# Designing a minibinder for a Klebsiella CaiF/GrlA family regulator

The target is a transcriptional regulator of the CaiF/GrlA family from Klebsiella.

Target sequence: MQKPSKKPQPYKLPSEIEGTPYENAPLYLAVAYWAYLQKKAVTVSDVRKSFGISFRRASDLLEYLTEQGSKVVSAECFLLPQPTGCRLKRRAWRVSSLDNSFL

Starting minibinder, 78 residues: SLERIKRIIRVFVAGYAVYGSRISARELYNWIMAFLRRMGIRVSRREFLRFLREVLREAERRGERRHARILRAILRAQ

The site combines the target's stretch from Pro21 to Leu29, helical residues such as Tyr64 and Val72, and loops near both ends of the chain. Every structure here is computed, and every outcome is inferred from those models rather than measured.

Each step is compared with the current lead, which at first is the starting design, a binder with no reliable placement on the target.

## 1. W31T and F35M

Would the W31T, F35M variant bind more weakly than the current lead, or more strongly?

More weakly, the prediction says. Two aromatic residues in binder helix 2 give way to a small polar threonine and a flexible methionine. Neither design docks convincingly, so contacts cannot explain the drop.

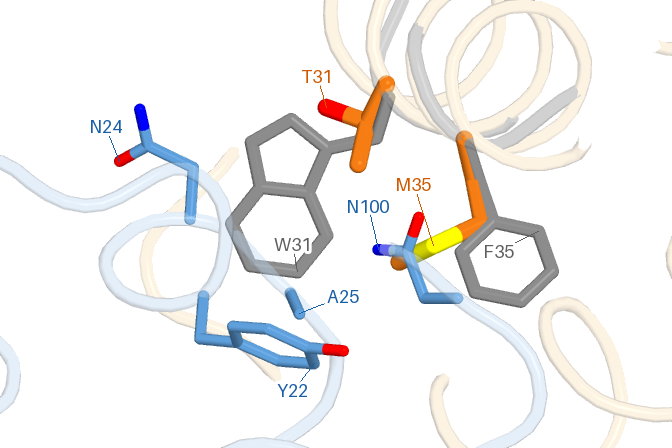
F35M and W31T, with the old binder laid onto the new pose, old side chains in gray, new ones in orange, and target Tyr22, Asn24, Ala25 and Asn100 in blue. Throughout, dashed lines are the polar contacts of just the one model drawn; some don't hold up in repeat predictions, and the text doesn't count them.

## 2. V11F, W31D and R38N

Can I order V11F, W31D and R38N without worrying about losing binding?

No, binding is expected to drop. Helix 1 gains a bulky ring, while helix 2 loses one and becomes less positive. The pose stays uncertain, and no single replacement can be blamed.

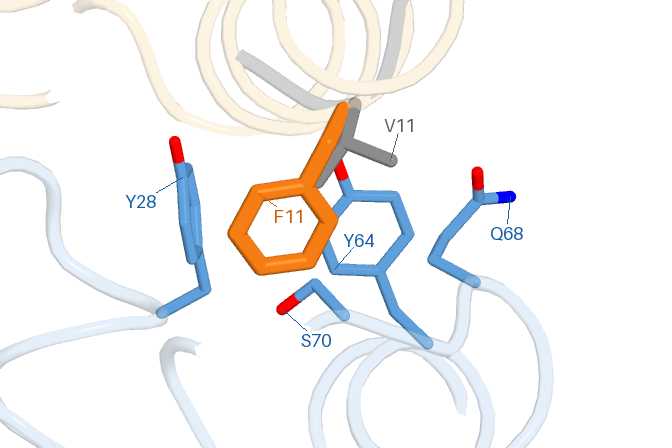
V11F near target Tyr28, Tyr64, Gln68 and Ser70, with the old binder superimposed.

## 3. I8M

Up, down or flat: how does I8M affect binding?

Down, as modelled. A branched side chain in helix 1 becomes longer and more flexible, but there is no trustworthy interface to show why that matters.

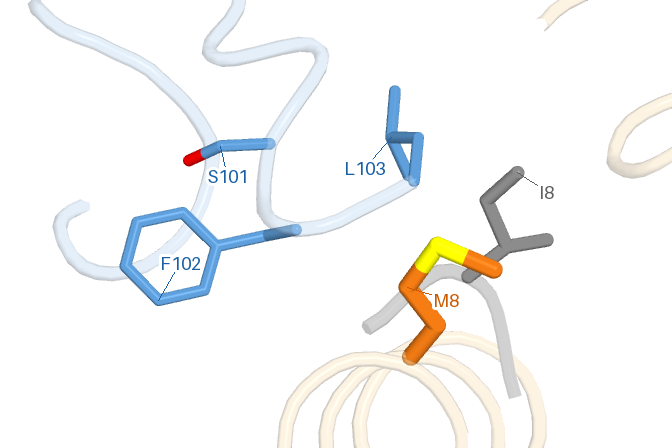
I8M beside target Ser101, Phe102 and Leu103.

## 4. R38L

Does R38L help or hurt?

It hurts predicted binding. Leucine trades a positive charge on helix 2 for hydrophobic surface, and the binder still finds no definite position.

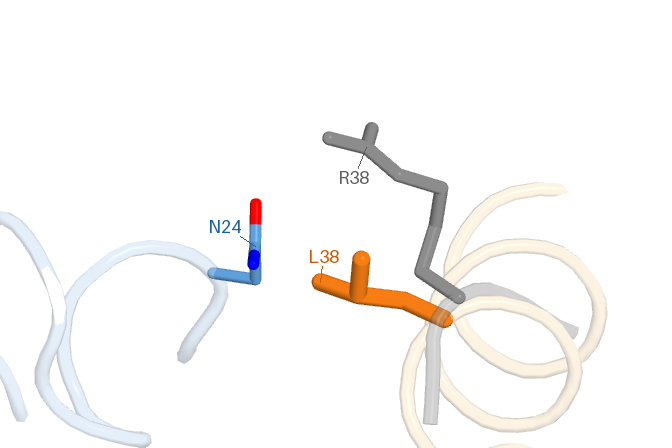
R38L near target Asn24, with the old binder superimposed.

## 5. R7N and G15V

True or false: the R7N, G15V variant binds less tightly than the current lead?

True, by prediction. Helix 1 loses a charge and gains a branched side chain where glycine had none. With placement unresolved, the cause is unclear.

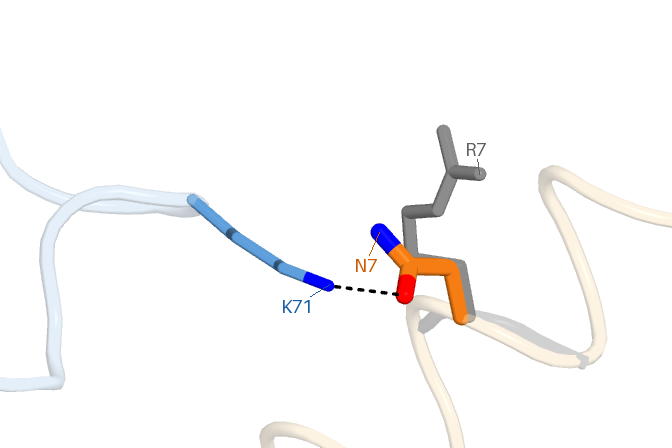
R7N near target Lys71, with the old binder superimposed.

## 6. I8L, F12D and R22L

Would I8L, F12D and R22L make binding weaker or stronger?

Weaker is the expectation. Helix 1 has one hydrophobic residue reshaped and another turned into an acid, while a loop arginine becomes leucine. Aspartate is generally costly to bury, though no dependable pose confirms that here.

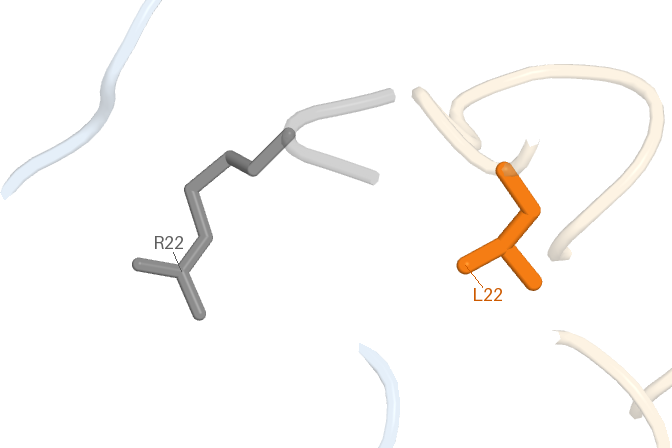
R22L with the old binder superimposed and no target residue close enough to draw.

## 7. G15A

Can I order G15A without risking binding?

No, predicted binding falls. Alanine usually stabilizes a helix relative to glycine, yet this extra methyl on helix 1 leaves the docking uncertain and the loss unexplained.

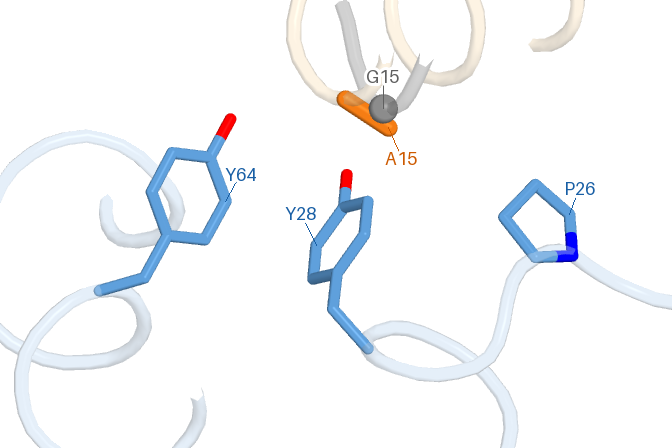
G15A beside target Pro26, Tyr28 and Tyr64.

## 8. F12H and M39L

Do F12H and M39L send binding up, down or nowhere?

Down, in the calculation. The ring on helix 1 becomes more polar, and a methionine on helix 2 becomes branched. There are still no reliable contacts to interpret.

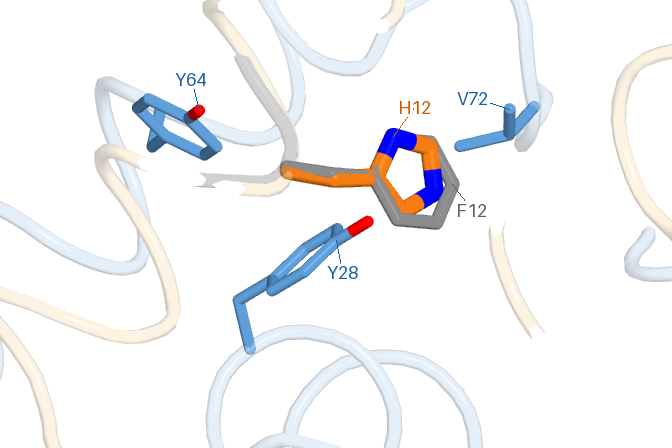
F12H near target Tyr28, Tyr64 and Val72, with the old binder superimposed.

## 9. F12M and W31L

Do F12M and W31L help or hurt?

They are predicted to hurt. Helices 1 and 2 each exchange an aromatic residue for a smaller hydrophobic one, without settling the pose. The starting design remains the current lead.

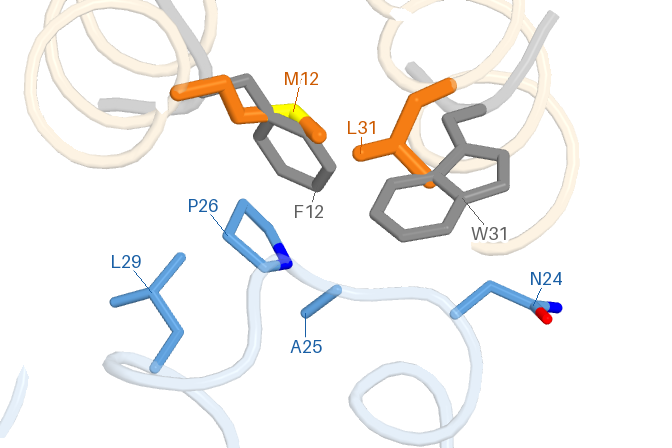
F12M and W31L beside target Asn24, Ala25, Pro26 and Leu29.

## 10. R7Q and W31K

True or false: the R7Q, W31K variant binds less tightly than the current lead?

False; it is predicted to bind far more tightly, and both replacements are carried forward. The binder now takes a definite pose, with Gln7 in helix 1 resting against target Phe102. Lys31 in helix 2 makes no lasting target contact.

Lysine may suit a largely exposed position better than tryptophan. However, threonine, aspartate and leucine there all appear in losing combinations, and neither new replacement is tested alone.

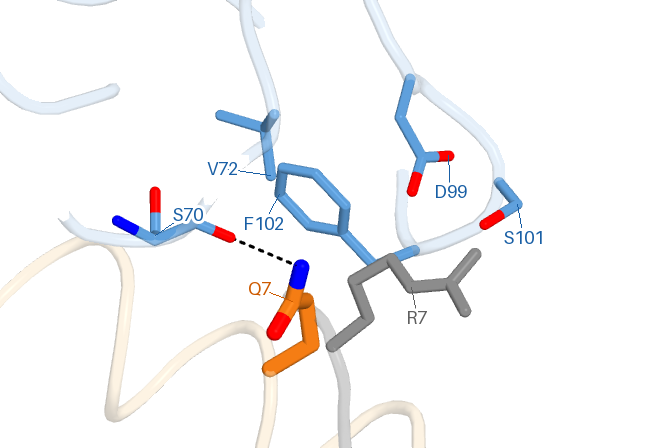
R7Q among target Ser70, Val72, Asp99, Ser101 and Phe102.

## 11. R10S, V11R and A14L

Would the R10S, V11R, A14L variant bind more weakly or more strongly?

Far more weakly in the prediction, which no longer places the binder reliably. All three positions lie in helix 1. In the current lead, Val11 nestles among target Pro26, Tyr28, Val72 and Phe102, and its backbone hydrogen-bonds to Tyr28. Binder Ala14 meets target Tyr28 and Tyr64, while Arg10 has no steady partner. Forcing a long, charged arginine into the valine's hydrophobic patch is a plausible cause, though Leu14 could also crowd the tyrosines.

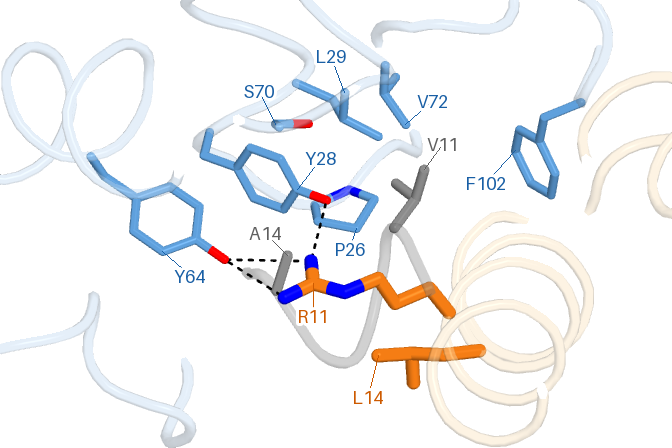
V11R and A14L among target Pro26, Tyr28, Tyr64, Val72 and Phe102.

## 12. R10Y and R22K

Can I order R10Y and R22K without worrying about binding?

No, binding is expected to decline. On helix 1, Tyr10 gains contacts that arginine lacked, hydrogen-bonding to the backbone of target Gly69 and leaning on Lys71. In the binder's loop, Lys22 loses the arginine's packing against target Pro8 and Gln9. That loss may outweigh the gain.

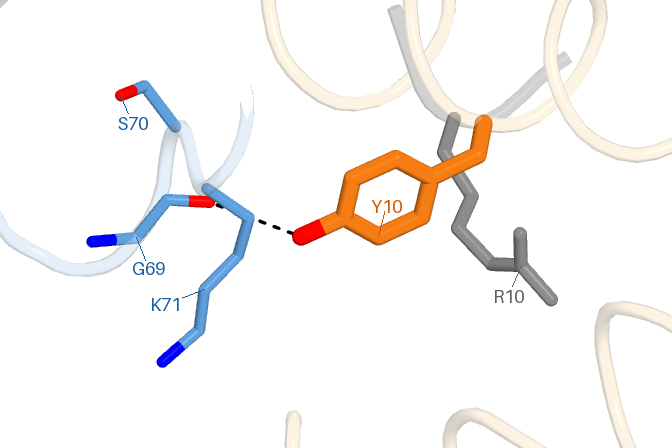
R10Y beside target Gly69, Ser70 and Lys71.

## 13. F12M

Up, down or flat: what does F12M do to binding?

Sharply down, as computed. Methionine on helix 1 touches target Pro26 as phenylalanine does, but binder Val11 loses its packing with target Tyr28, and binder Phe35 with target Ala25. In this design, the rigid ring may help hold neighboring side chains against the target.

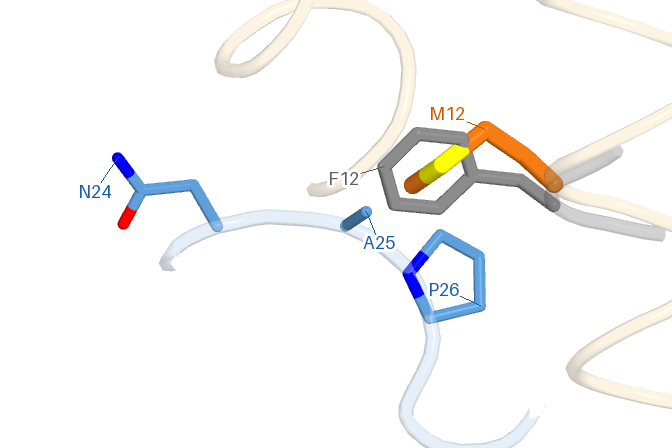
F12M beside target Asn24, Ala25 and Pro26.

## 14. G15W, V18Y and Y19I

Do G15W, V18Y and Y19I help or hurt?

They hurt predicted binding badly. On helix 1, Trp15 presses against target Pro26 and Tyr28, which glycine only grazes, and Tyr18 keeps the valine's contact with target Tyr64. In the loop, Ile19 loses the tyrosine's contact with target Arg57.

The binder shifts, breaking its Val11 backbone bond to target Tyr28 and pulling its Ala14 off both target tyrosines. The added bulk may be levering helix 1 out of place.

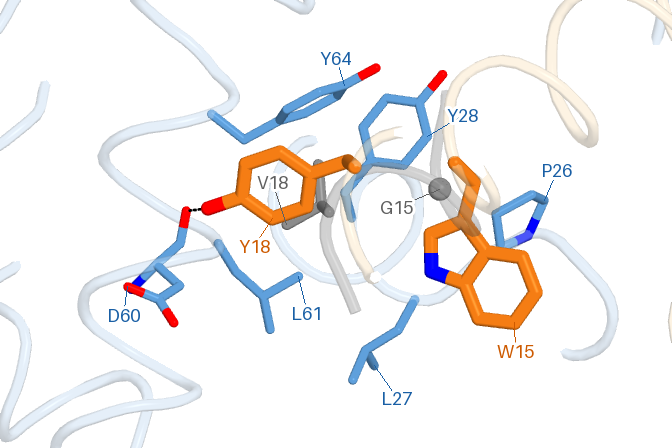
V18Y and G15W among target Pro26, Tyr28, Leu61 and Tyr64.

## 15. Q7R, F12M and R38G

True or false: the Q7R, F12M, R38G variant binds less tightly than the current lead?

False; modelled binding is tighter, and all three replacements are kept. Where Gln7 touched target Phe102, the restored Arg7 forms a salt bridge with target Asp99 and a hydrogen bond to the Lys71 backbone. Met12 stays on target Pro26. In helix 2, Gly38 gives up the arginine's contact with target Asn24 and just brushes Pro21.

The pose shifts, moving binder Arg4 from target Phe102 to Ser101 and bringing binder Tyr16 onto target Pro26. Since F12M alone does poorly in step 13, its companions seem either to offset its cost or to create a pose that accommodates it.

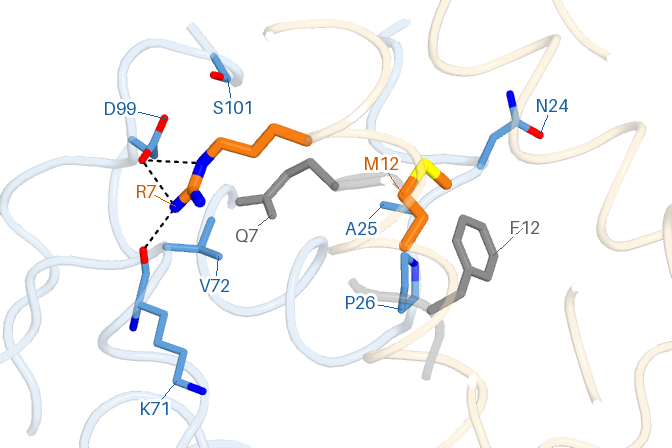
Q7R and F12M with target Pro26, Lys71, Val72, Asp99 and Ser101.

## 16. Y19E

Would the Y19E variant bind more weakly than the current lead, or more strongly?

More strongly, by prediction, so it becomes the current lead. Before the replacement, loop residue Tyr19 hydrogen-bonds to the backbone of target Asp60 and lies against Leu61. Glu19 instead bonds to the backbone of target Leu27, and binder Ser21 gains contact with target Pro8. A carboxylate is a good acceptor for a backbone amide, which may anchor the loop more favorably.

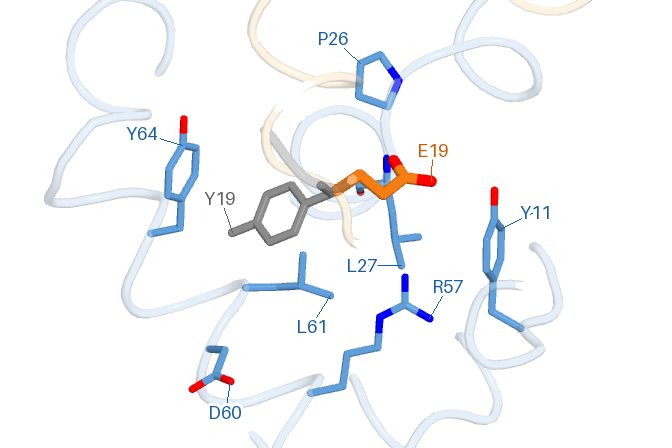
Y19E among target Leu27, Arg57, Asp60 and Leu61.

## 17. R22W and M39F

Can I order R22W and M39F without fear of losing binding?

No, a large loss is predicted. In the loop, Arg22 only skims target Ser5, whereas Trp22 lies against Pro8. On helix 2, Phe39 keeps the methionine's contacts with target Pro21, Phe102 and Leu103 and adds Tyr22.

Further contacts form along target Asn24 to Pro26, although binder Ser21 leaves target Pro8 and binder Lys31 loses a contact it has by now made with Asn24. These changes do not readily explain so large a drop.

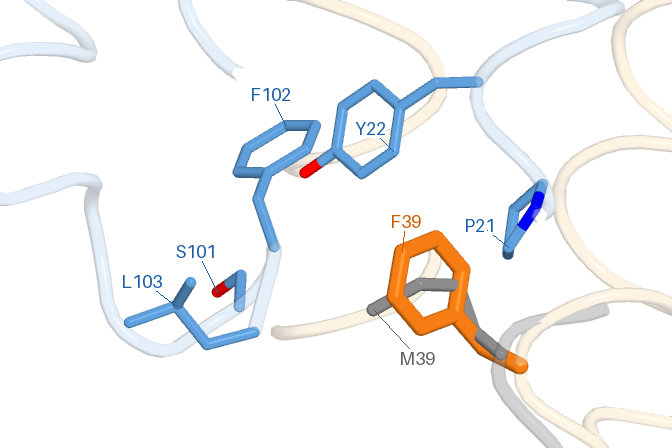
M39F among target Pro21, Tyr22, Phe102 and Leu103.

## 18. R4T, E27Y and A34S

Up, down or flat: how do R4T, E27Y and A34S affect binding?

Far down, as modelled. Arg4 on helix 1 hydrogen-bonds to the backbones of target Ser101 and Leu103, while the shorter threonine hardly reaches Phe102. On helix 2, Ser34 loses the alanine's contact with target Asn24, and Tyr27 meets target Lys7 and Pro8 where glutamate had no steady partner.

The binder moves and makes some new contacts, but its Arg7 and Tyr16 lose their bonds to the target backbone. The loss of these polar anchors probably outweighs the new packing.

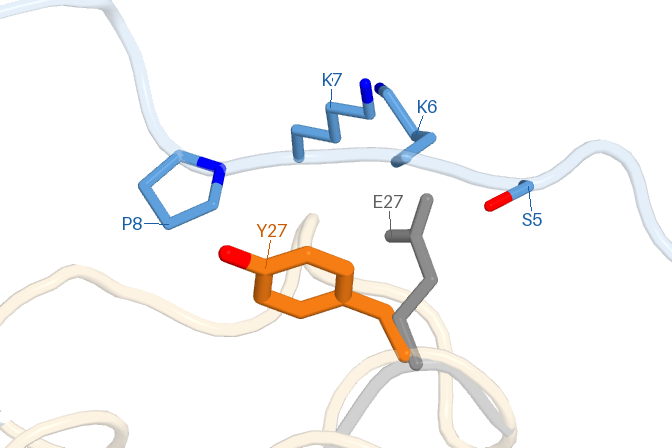
E27Y near target Ser5, Lys6, Lys7 and Pro8, with the old binder superimposed.

## The overall best design

The design from step 16 ranks best, with a confidently modelled interface and far better predicted binding than the start. It carries F12M, Y19E, W31K and R38G, with position 7 back at arginine.

Final sequence: SLERIKRIIRVMVAGYAVEGSRISARELYNKIMAFLRGMGIRVSRREFLRFLREVLREAERRGERRHARILRAILRAQ

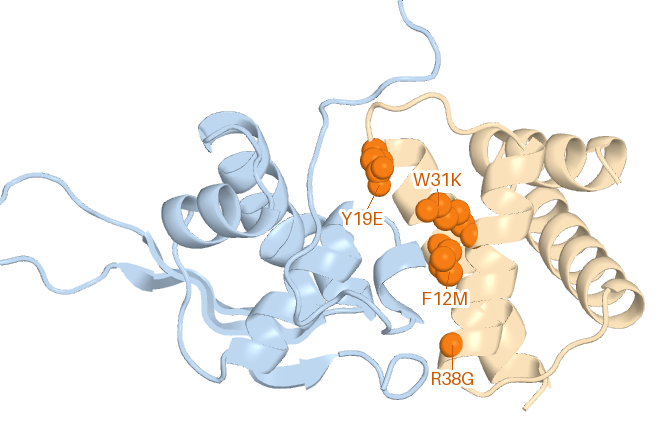
The final complex, with the target pale blue, the binder pale orange and side chains that differ from the start as orange spheres.

## What does this target want from a binder?

The predictions favor a hydrophobic center built from two helices. On helix 1, aliphatic Ile8 and Val11 cover target Phe102, with Val11 also reaching Val72, while Met12 and Val18 meet target Pro26 and Tyr64 respectively. On helix 2, aromatic Phe35 and flexible Met39 both bridge target Pro21 and Phe102.

Around that center, they favor long polar side chains that reach the target's backbone: Arg4 to Ser101 and Leu103, Arg7 to Lys71, Tyr16 to Asn24 and Ala25, and Glu19 to Leu27. Binder Arg7 also pairs with target Asp99, and binder Lys31 and Ala34 rest against target Asn24. Of the retained replacements, only Y19E shows a predicted benefit on its own, and methionine at position 12 fares well only alongside Q7R and R38G.

The predictions disfavor combinations that put charge at binder position 11, add bulk at 14 and 15, shorten Arg4, or place large aromatics at 22 and 39. Extra contacts alone are a poor guide here, so the models favor keeping the central fit and the backbone hydrogen bonds over adding larger side chains.